# A helical minibinder against a DUF5655 protein

The starting design is a 92-residue minibinder that lays two helices across the strands and loops of its target, a DUF5655 domain-containing protein from the Terrabacteria group.

Starting design: SLLDEFPDEENFTPEQRRLVRILMYLKMQMSKVLDQMDEYEDELDKLEEKAGGDGSARERIKEIEKELEDMEHRLDKLNIEFWKYLEEFKNQ

Target: MSNTNKMIGHFEDKPATQLFYEQVDDGVSHLPGGKKEVHAQASYAVKRKFLWMWAYEQTADGTLYLTVLLDEKWNHPQLHSITQVSANRWNHHVVIKDLESAQSEWLKELLQKGYLFAKK

Folding the sequences together gives this model.
Amino acid sequence: MSNTNKMIGHFEDKPATQLFYEQVDDGVSHLPGGKKEVHAQASYAVKRKFLWMWAYEQTADGTLYLTVLLDEKWNHPQLHSITQVSANRWNHHVVIKDLESAQSEWLKELLQKGYLFAKK
Amino acid sequence: SLLDEFPDEENFTPEQRRLVRILMYLKMQMSKVLDQMDEYEDELDKLEEKAGGDGSARERIKEIEKELEDMEHRLDKLNIEFWKYLEEFKNQ
């Protein structure tokens, strides 16, 4: 049996990445009305998707990527970057490389904004 | 401008210009998907106001839900692809 060509959404062989994922997942999986889907990445929705979490197969252990979709541009110095993807939509790019970031208040605030956007 | 995130465009190398074109293409694809999802969600809201006995409304709701599911899966793929090329560009 083999599981080839999948992106590691559950982070086999990446225990630090898995830990960071679990911290963020714990914070968003309890939100009312939320839905989670796991394939090559974990994604979270209410009426629409607002959060994606993943690592590439070649990504070293200890790195977790997040994208949070908002209907506003939310500038914060800890963001990796922001991309306006449509007239009223901005993807906020986050790279988590330590437990402190995974548990940070700025990330919780971003995720709450994403959740509120996805409920509209 | 779509290039506000990429200043100094005139000084890009050929590889940077190639990557920016890919990023712009992916950004445009995401925009098309997001705009269409907004339109479908508006239609869905109107149809759900009528639901409760109208068979054509219920059938249209099923069609829209299927389309939205497909569009969300397209966004899943576009998110990963966009980020891949964004990181490659930043490492130039």
């Amino acid at each position: 049996m083999s599981n080839t060509n999948k992106m590691i959404g559950h982070f086999e062989d990446k225990p630090a990445t898995q830990l960071f994922y679990e911290q963020v997942d714990d914070g968003v999986s309890h939100l009312p009305g939320g839905k989670k889907e796991v394939h090559a990445q974990a994604s979270y929705a209410v009426k629409r998707k607002f959060l994606w979490m993943w690592a590439y197969e070649q990504t070293a252990d200890g790195t977790l990527y997040l994208t949070v979709l908002l209907d506003e541009k939310w500038n914060h110095p800890q963001l990796h970057s922001i991309t306006q993807v449509s007239a009223n939509r901005w993807n906020h790019h986050v790279v988590i490389k330590d437990l402190e970031s995974a548990q940070s208040e700025w990330l919780k605030e971003l995720l709450q904004k994403g959740y509120l956007f996805a409920k509209k | 401008s779509l290039l506000d995130e990429f200043p100094d465009e005139e000084n890009f190398t050929p590889e940077q210009r190639r990557l920016v074109r890919i990023l712009m293409y992916l950004k445009m694809q995401m925009s098309k998907v997001l705009d269409q999802m907004d339109e479908y969600e508006d239609e869905l809201d109107k149809l759900e106001e009528k639901a409760g006995g109208d068979g054509s409304a219920r059938e249209r709701i099923k069609e829209i839900e299927k389309e939205l599911e497909d569009m969300e899966h397209r966004l899943d793929k576009l998110n990963i692809e966009f980020w891949k090329y964004l990181e490659e560009f930043k490492n130039q």

The binder's first helix rests against target Val85 and forms salt bridges with target Arg48 and Arg89. Its second helix runs from target Lys49 across an aromatic face, which includes Trp52, Trp54 and Tyr56, to target His80. Every structure and effect on binding described here comes from computation, not experiment. Each variant is built from the baseline, the best design so far, and compared with it. All mutations are in the binder.

## The helices and the N-terminal loop

Q: What happens if we change isoleucine 80 to glutamine, lysine 84 to phenylalanine and lysine 90 to glutamine?

A: The variant scores far below the baseline and is dropped. Ile80 lies against target Gln41, Trp54 and Tyr56, whereas Gln80 meets target Met7. Position 84 loses its backbone hydrogen bond to Tyr56, and Gln90 bonds to target His80 but no longer Ser81. Loosening around Tyr56 may explain the decline, though no mutation is isolated.

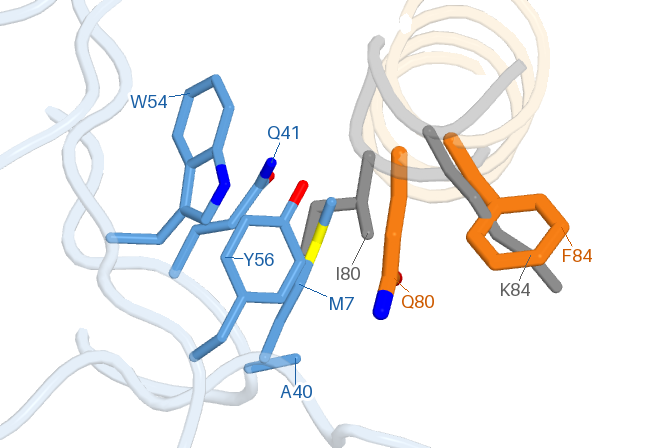
Isoleucine 80 to glutamine and lysine 84 to phenylalanine, with old side chains gray, new ones orange, and target residues including Met7, Trp54 and Tyr56 blue. Dashes in these pictures mark polar contacts in a single prediction; the text follows the consensus of the predictions, so the two can differ.

Q: What about leucine 2 to phenylalanine, glutamate 5 to glutamine and leucine 44 to arginine?

A: This set is predicted to be beneficial and becomes the baseline. These positions previously have little or no contact. Now Phe2 leans on target Thr83, Gln5 hydrogen-bonds to it, and Arg44 grazes target Lys47. Engaging the binder's loop plausibly outweighs the losses, which include binder Asp38's salt bridge to target Arg48.

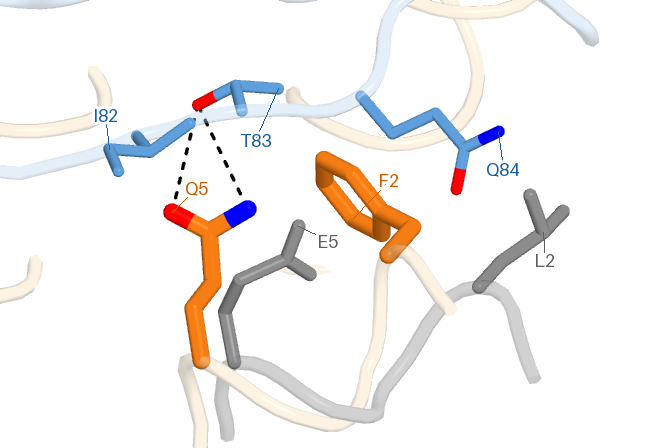
Glutamate 5 to glutamine and leucine 2 to phenylalanine, beside target Ile82, Thr83 and Gln84.

Q: How do arginine 44 to glutamine, glutamate 72 to valine and phenylalanine 82 to leucine fare?

A: They score far below the baseline. Beforehand, Glu72 sits against target Lys49, and Phe82 covers target Thr83 and His93. The variant cannot be placed reliably on the target, so there are no new contacts to interpret.

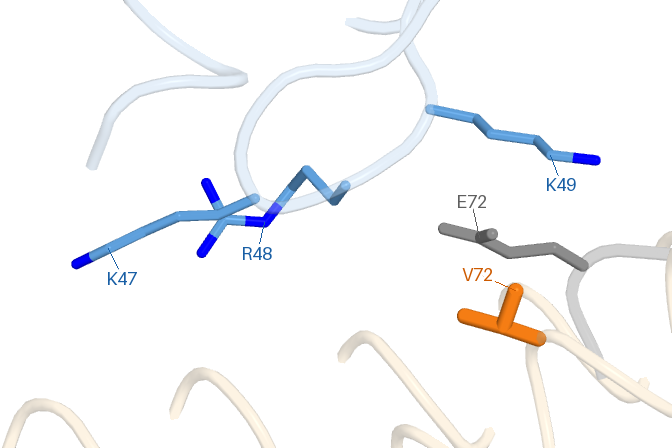
Glutamate 72 to valine, near target Lys47, Arg48 and Lys49.

## The aromatic face and its edges

Q: Suppose we change methionine 30 to phenylalanine, aspartate 38 to glutamate and tryptophan 83 to asparagine?

A: The combination is predicted to be neutral, and the baseline stands. Asn83 gives up most of tryptophan's broad packing but stays against target Trp54 and hydrogen-bonds to target Thr67 and His93. Phe30 adds contact with target Asn91, while Glu38 preserves the bridge to target Arg89. Gains and losses may cancel.

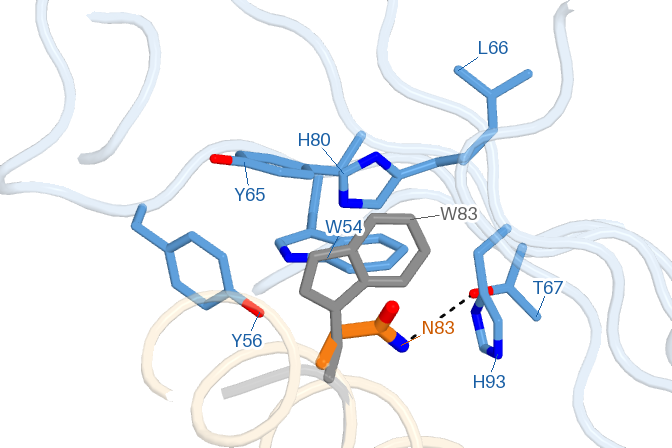
Tryptophan 83 to asparagine, among target Trp54, Tyr65, Thr67 and His93.

Q: What follows from arginine 44 to histidine with glutamate 87 to aspartate?

A: The pair scores below the baseline. His44 has no lasting contact. Glu87 packs against and hydrogen-bonds to target His80, which the shorter Asp87 only brushes. Either mutation could be responsible.

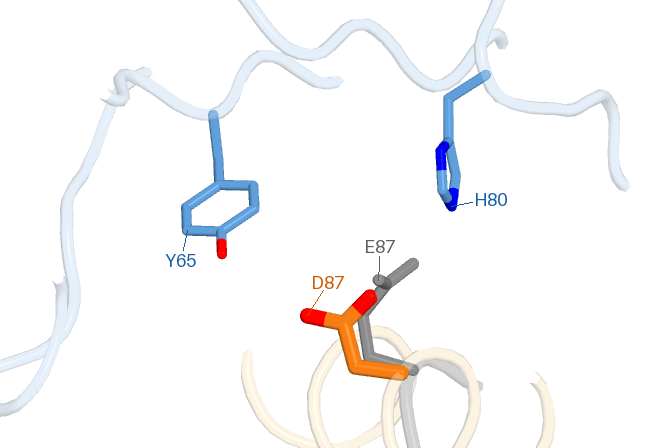
Glutamate 87 to aspartate, beside target Tyr65 and His80.

Q: And glutamate 41 to serine with leucine 86 to glutamate?

A: This is predicted to be strongly deleterious. Ser41 forfeits the salt bridge to target Arg48. Glu86 gains a hydrogen bond to target His93, which leucine hardly reaches, but that may not repay the lost bridge and the cost of partly burying a charge.

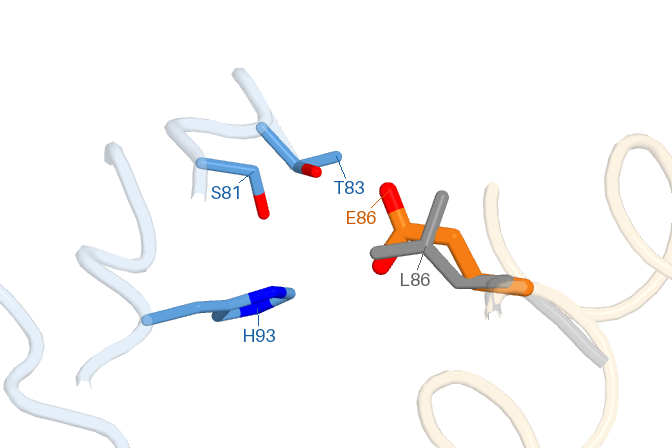
Leucine 86 to glutamate, near target Ser81, Thr83 and His93.

Q: Where do asparagine 79 to glutamine, glutamate 87 to aspartate and lysine 90 to glutamine leave us?

A: About level with the baseline, which is retained. Gln79 stays against target Trp52 and exchanges hydrogen bonds to target Gln41 and Thr67 for one to Asn91. Asp87 lets go of target His80 while Gln90 bonds to it, possibly compensating.

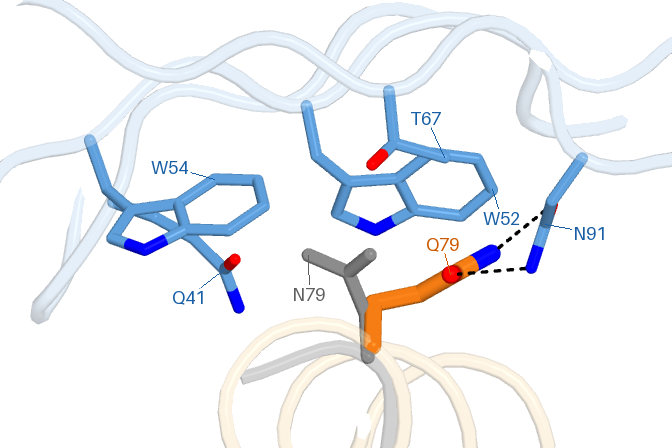
Asparagine 79 to glutamine, among target Gln41, Trp52, Thr67 and Asn91.

Q: What do you expect from lysine 27 to valine and lysine 84 to leucine?

A: They are predicted to be deleterious. Val27 keeps contact with target Val85, and position 84 trades its backbone hydrogen bond to target Tyr56 for packing. The cost may be indirect, since binder Asn79 stops packing against target Trp52, Trp54 and Thr67.

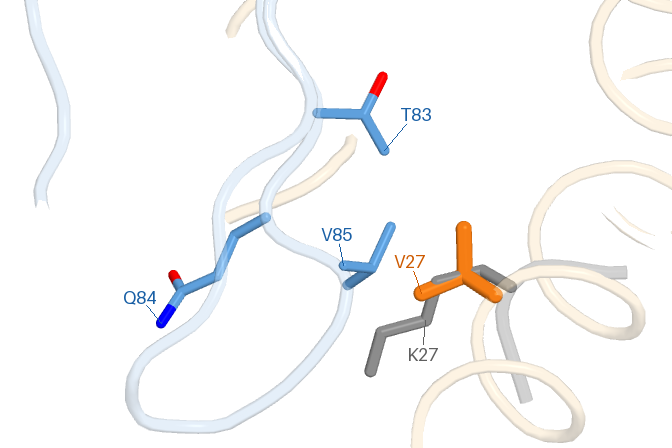
Lysine 27 to valine, beside target Thr83, Gln84 and Val85.

## The polar contacts around target Lys49 and Trp52

Q: How does glutamine 5 to asparagine with glutamate 72 to arginine compare?

A: It scores far below the baseline. The hydrogen bond from position 5 moves from target Thr83 to the backbone of Ile82. Arg72 still meets target Lys49, but now sets positive charge against positive charge, a likely penalty. Binder Asn79 also loses some packing.

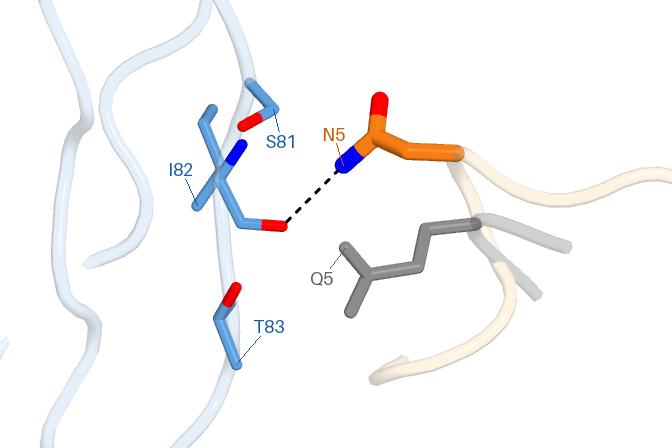
Glutamine 5 to asparagine, near target Ser81, Ile82 and Thr83.

Q: What is the effect of arginine 44 to lysine and aspartate 76 to glutamate?

A: They are predicted to be strongly deleterious, although both conserve charge. Asp76 forms a salt bridge with target Lys49 and hydrogen bonds with target Trp52 and Gln41; Glu76 merely rests against Gln41. The extra methylene probably spoils the fit. Lys44 also approaches the like-charged target Lys35.

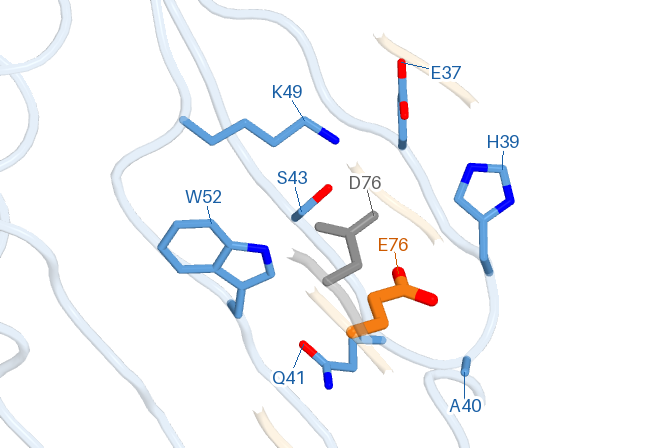
Aspartate 76 to glutamate, among target Glu37, Gln41, Lys49 and Trp52.

Q: What if we change asparagine 79 to lysine and leucine 86 to histidine?

A: The result falls far below the baseline. No trustworthy arrangement of the complex emerges, so contacts cannot explain it. A long, charged lysine may fit poorly where the neutral Asn79 nestles against target Trp52 and Trp54, but His86 could also contribute.

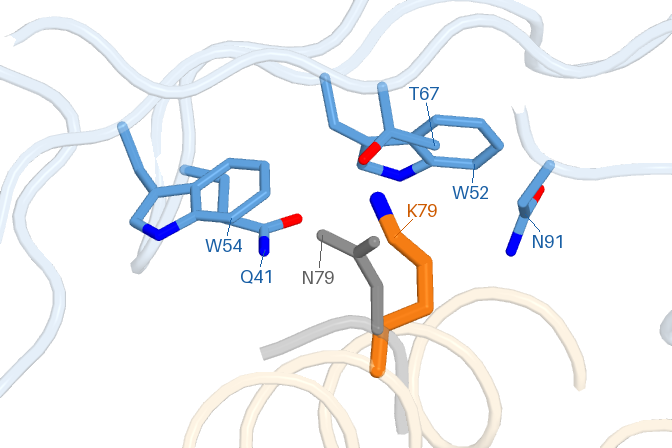
Asparagine 79 to lysine, near target Gln41, Trp52, Trp54 and Thr67.

## The surface from target Trp54 to His80

Q: How about aspartate 35 to histidine and tryptophan 83 to methionine?

A: The predicted effect is neutral, so neither is kept. His35 loses only a glancing contact with target Ser86. Met83 retains target Trp54, Tyr65, His80 and His93 while missing Val94 and Val95, suggesting that a flexible nonpolar chain can do much of tryptophan's work.

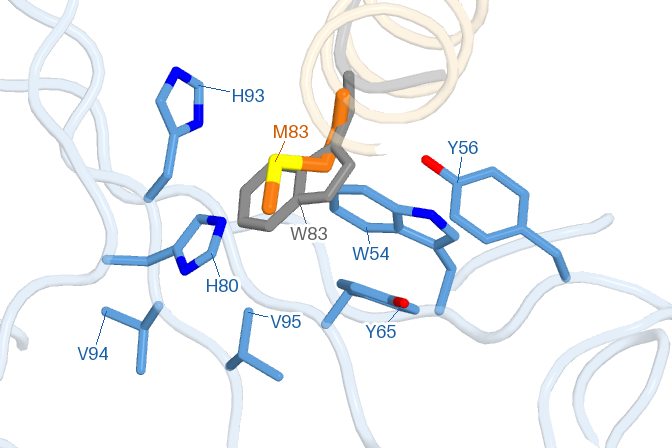
Tryptophan 83 to methionine, among target Trp54, Tyr65, His80 and His93.

Q: What comes of leucine 75 to alanine with asparagine 79 to glutamate?

A: This variant scores far below the baseline. Ala75 loses a faint contact with target Trp52, and Glu79 only skims target Gln41, Thr67 and Asn91. The whole binder shifts, and its Lys27 and Met30 come away from target Val85. The site at 79 seems to suit an amide better than a charge.

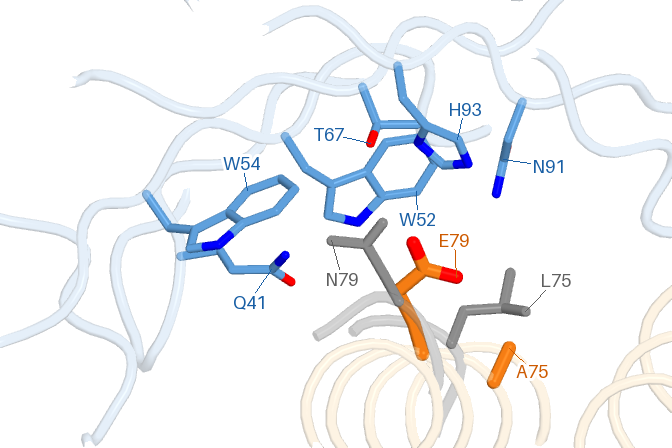
Asparagine 79 to glutamate and leucine 75 to alanine, near target Gln41, Trp52, Thr67 and Asn91.

Q: What about tryptophan 83 to phenylalanine and lysine 90 to glutamate?

A: The pair scores above the baseline, and both carry forward. With a smaller ring, Phe83 keeps tryptophan's target partners: Trp54, Tyr65, His80, His93, Val94 and Val95. Glu90 packs against and hydrogen-bonds to His80, which Lys90 scarcely reaches. Preserved packing plus a firmer polar contact plausibly accounts for the gain, though the credit cannot be divided.

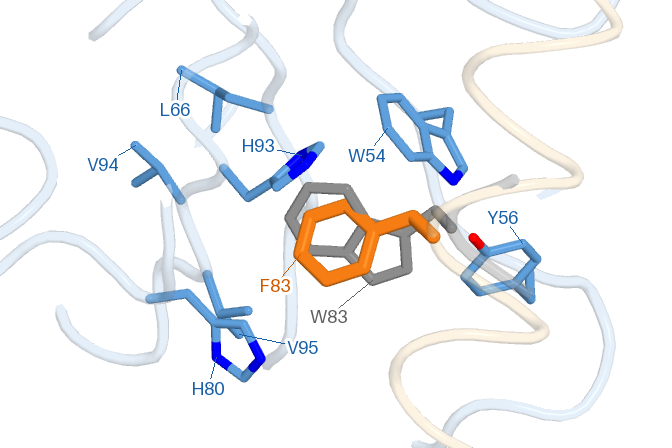
Tryptophan 83 to phenylalanine, among target Trp54, His80, His93, Val94 and Val95.

Q: How do isoleucine 80 to glutamine and glutamate 87 to leucine perform?

A: They are predicted to be neutral, leaving the baseline unchanged. This time Gln80 keeps contact with target Gln41 and Trp54 and the backbone hydrogen bond to target Tyr56, so glutamine alone need not explain the earlier decline. Leu87 lies against target Tyr65 without glutamate's hydrogen bond.

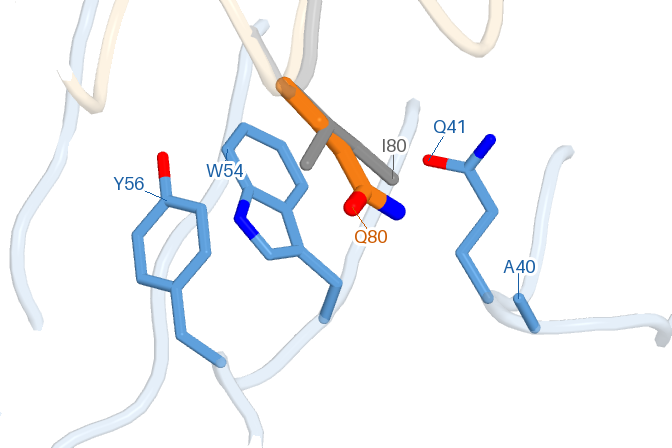
Isoleucine 80 to glutamine, beside target Gln41, Trp54 and Tyr56.

## The contacts at target Tyr56, Val85 and Lys49

Q: Suppose we change lysine 27 to threonine and isoleucine 80 to proline?

A: This is predicted to be beneficial and becomes the baseline. Although proline often disrupts helices, Pro80 keeps the packing against target Trp54 and the backbone bond to target Tyr56. Thr27 only grazes target Val85, while binder Phe2 moves from target Thr83 onto Gln84, Val85 and Ser86. The shorter threonine may make room for that ring, but neither mutation is tested alone.

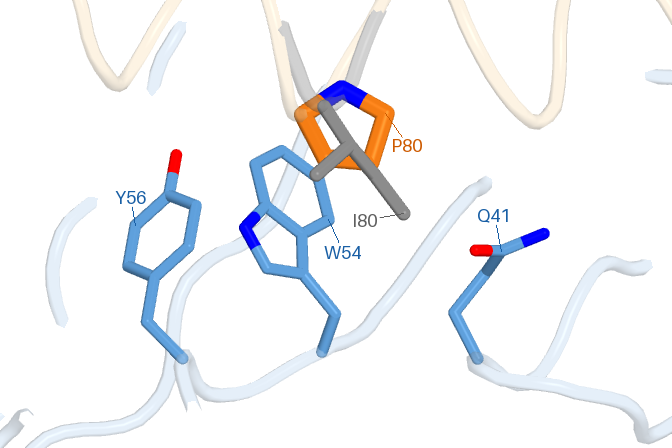
Isoleucine 80 to proline, beside target Gln41, Trp54 and Tyr56.

Q: What happens with phenylalanine 6 to histidine and glutamate 72 to lysine?

A: The variant scores below the baseline. His6 loses a light contact with target Thr83, and binder Phe2 leaves its patch around target Val85. Lys72 remains against target Lys49 but loses the hydrogen bond to its backbone and probably adds repulsion.

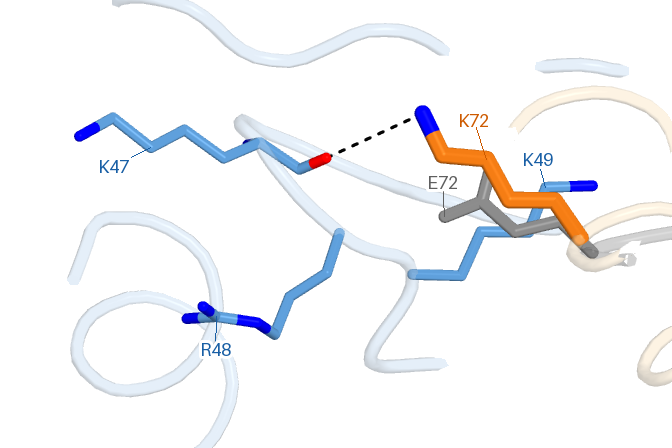
Glutamate 72 to lysine, near target Lys47, Arg48 and Lys49.

## The whole interface

The best design scores far above the start and has a confidently predicted interface. It carries leucine 2 to phenylalanine, glutamate 5 to glutamine, lysine 27 to threonine, leucine 44 to arginine, isoleucine 80 to proline, tryptophan 83 to phenylalanine and lysine 90 to glutamate.

Final design: SFLDQFPDEENFTPEQRRLVRILMYLTMQMSKVLDQMDEYEDERDKLEEKAGGDGSARERIKEIEKELEDMEHRLDKLNPEFFKYLEEFENQ

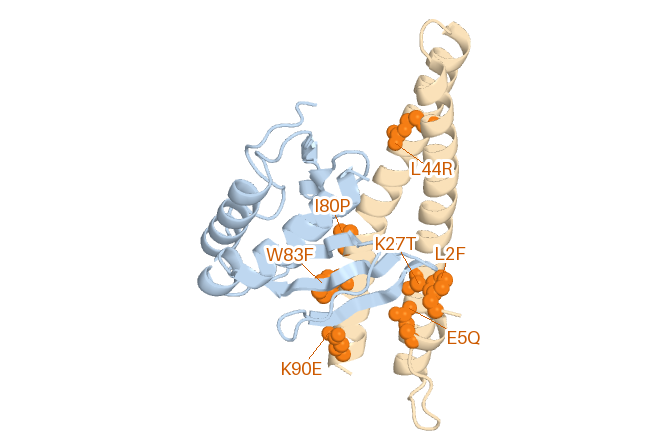
The final complex, with the target pale blue, the binder pale orange and side chains that differ from the start as orange spheres.

What, then, does this target want? Because mutations come in groups, each preference is an inference. On its aromatic face, the predictions favor nonpolar packing from binder Leu75, Pro80, Phe82 and Phe83, though positions 80 and 83 tolerate varied side chains. At the edges, they favor acids: binder Glu72 and the short Asp76 at target Lys49, binder Asp38 and Glu41 at target Arg89 and Arg48, and binder Glu90 at target His80. Binder position 79 suits a neutral amide. Around target Val85, the predictions favor hydrophobic contact from binder Phe2, Met30 and Leu34, supported by hydrogen bonds from binder Gln5 and the Ser31 backbone.

In the binder, the predictions argue against a charge at 79, a positive residue at 72 and a longer acid at 76. Variants that replace Glu41, Arg44, Phe82, Lys84 or Leu86 also score lower, so those residues are safest kept.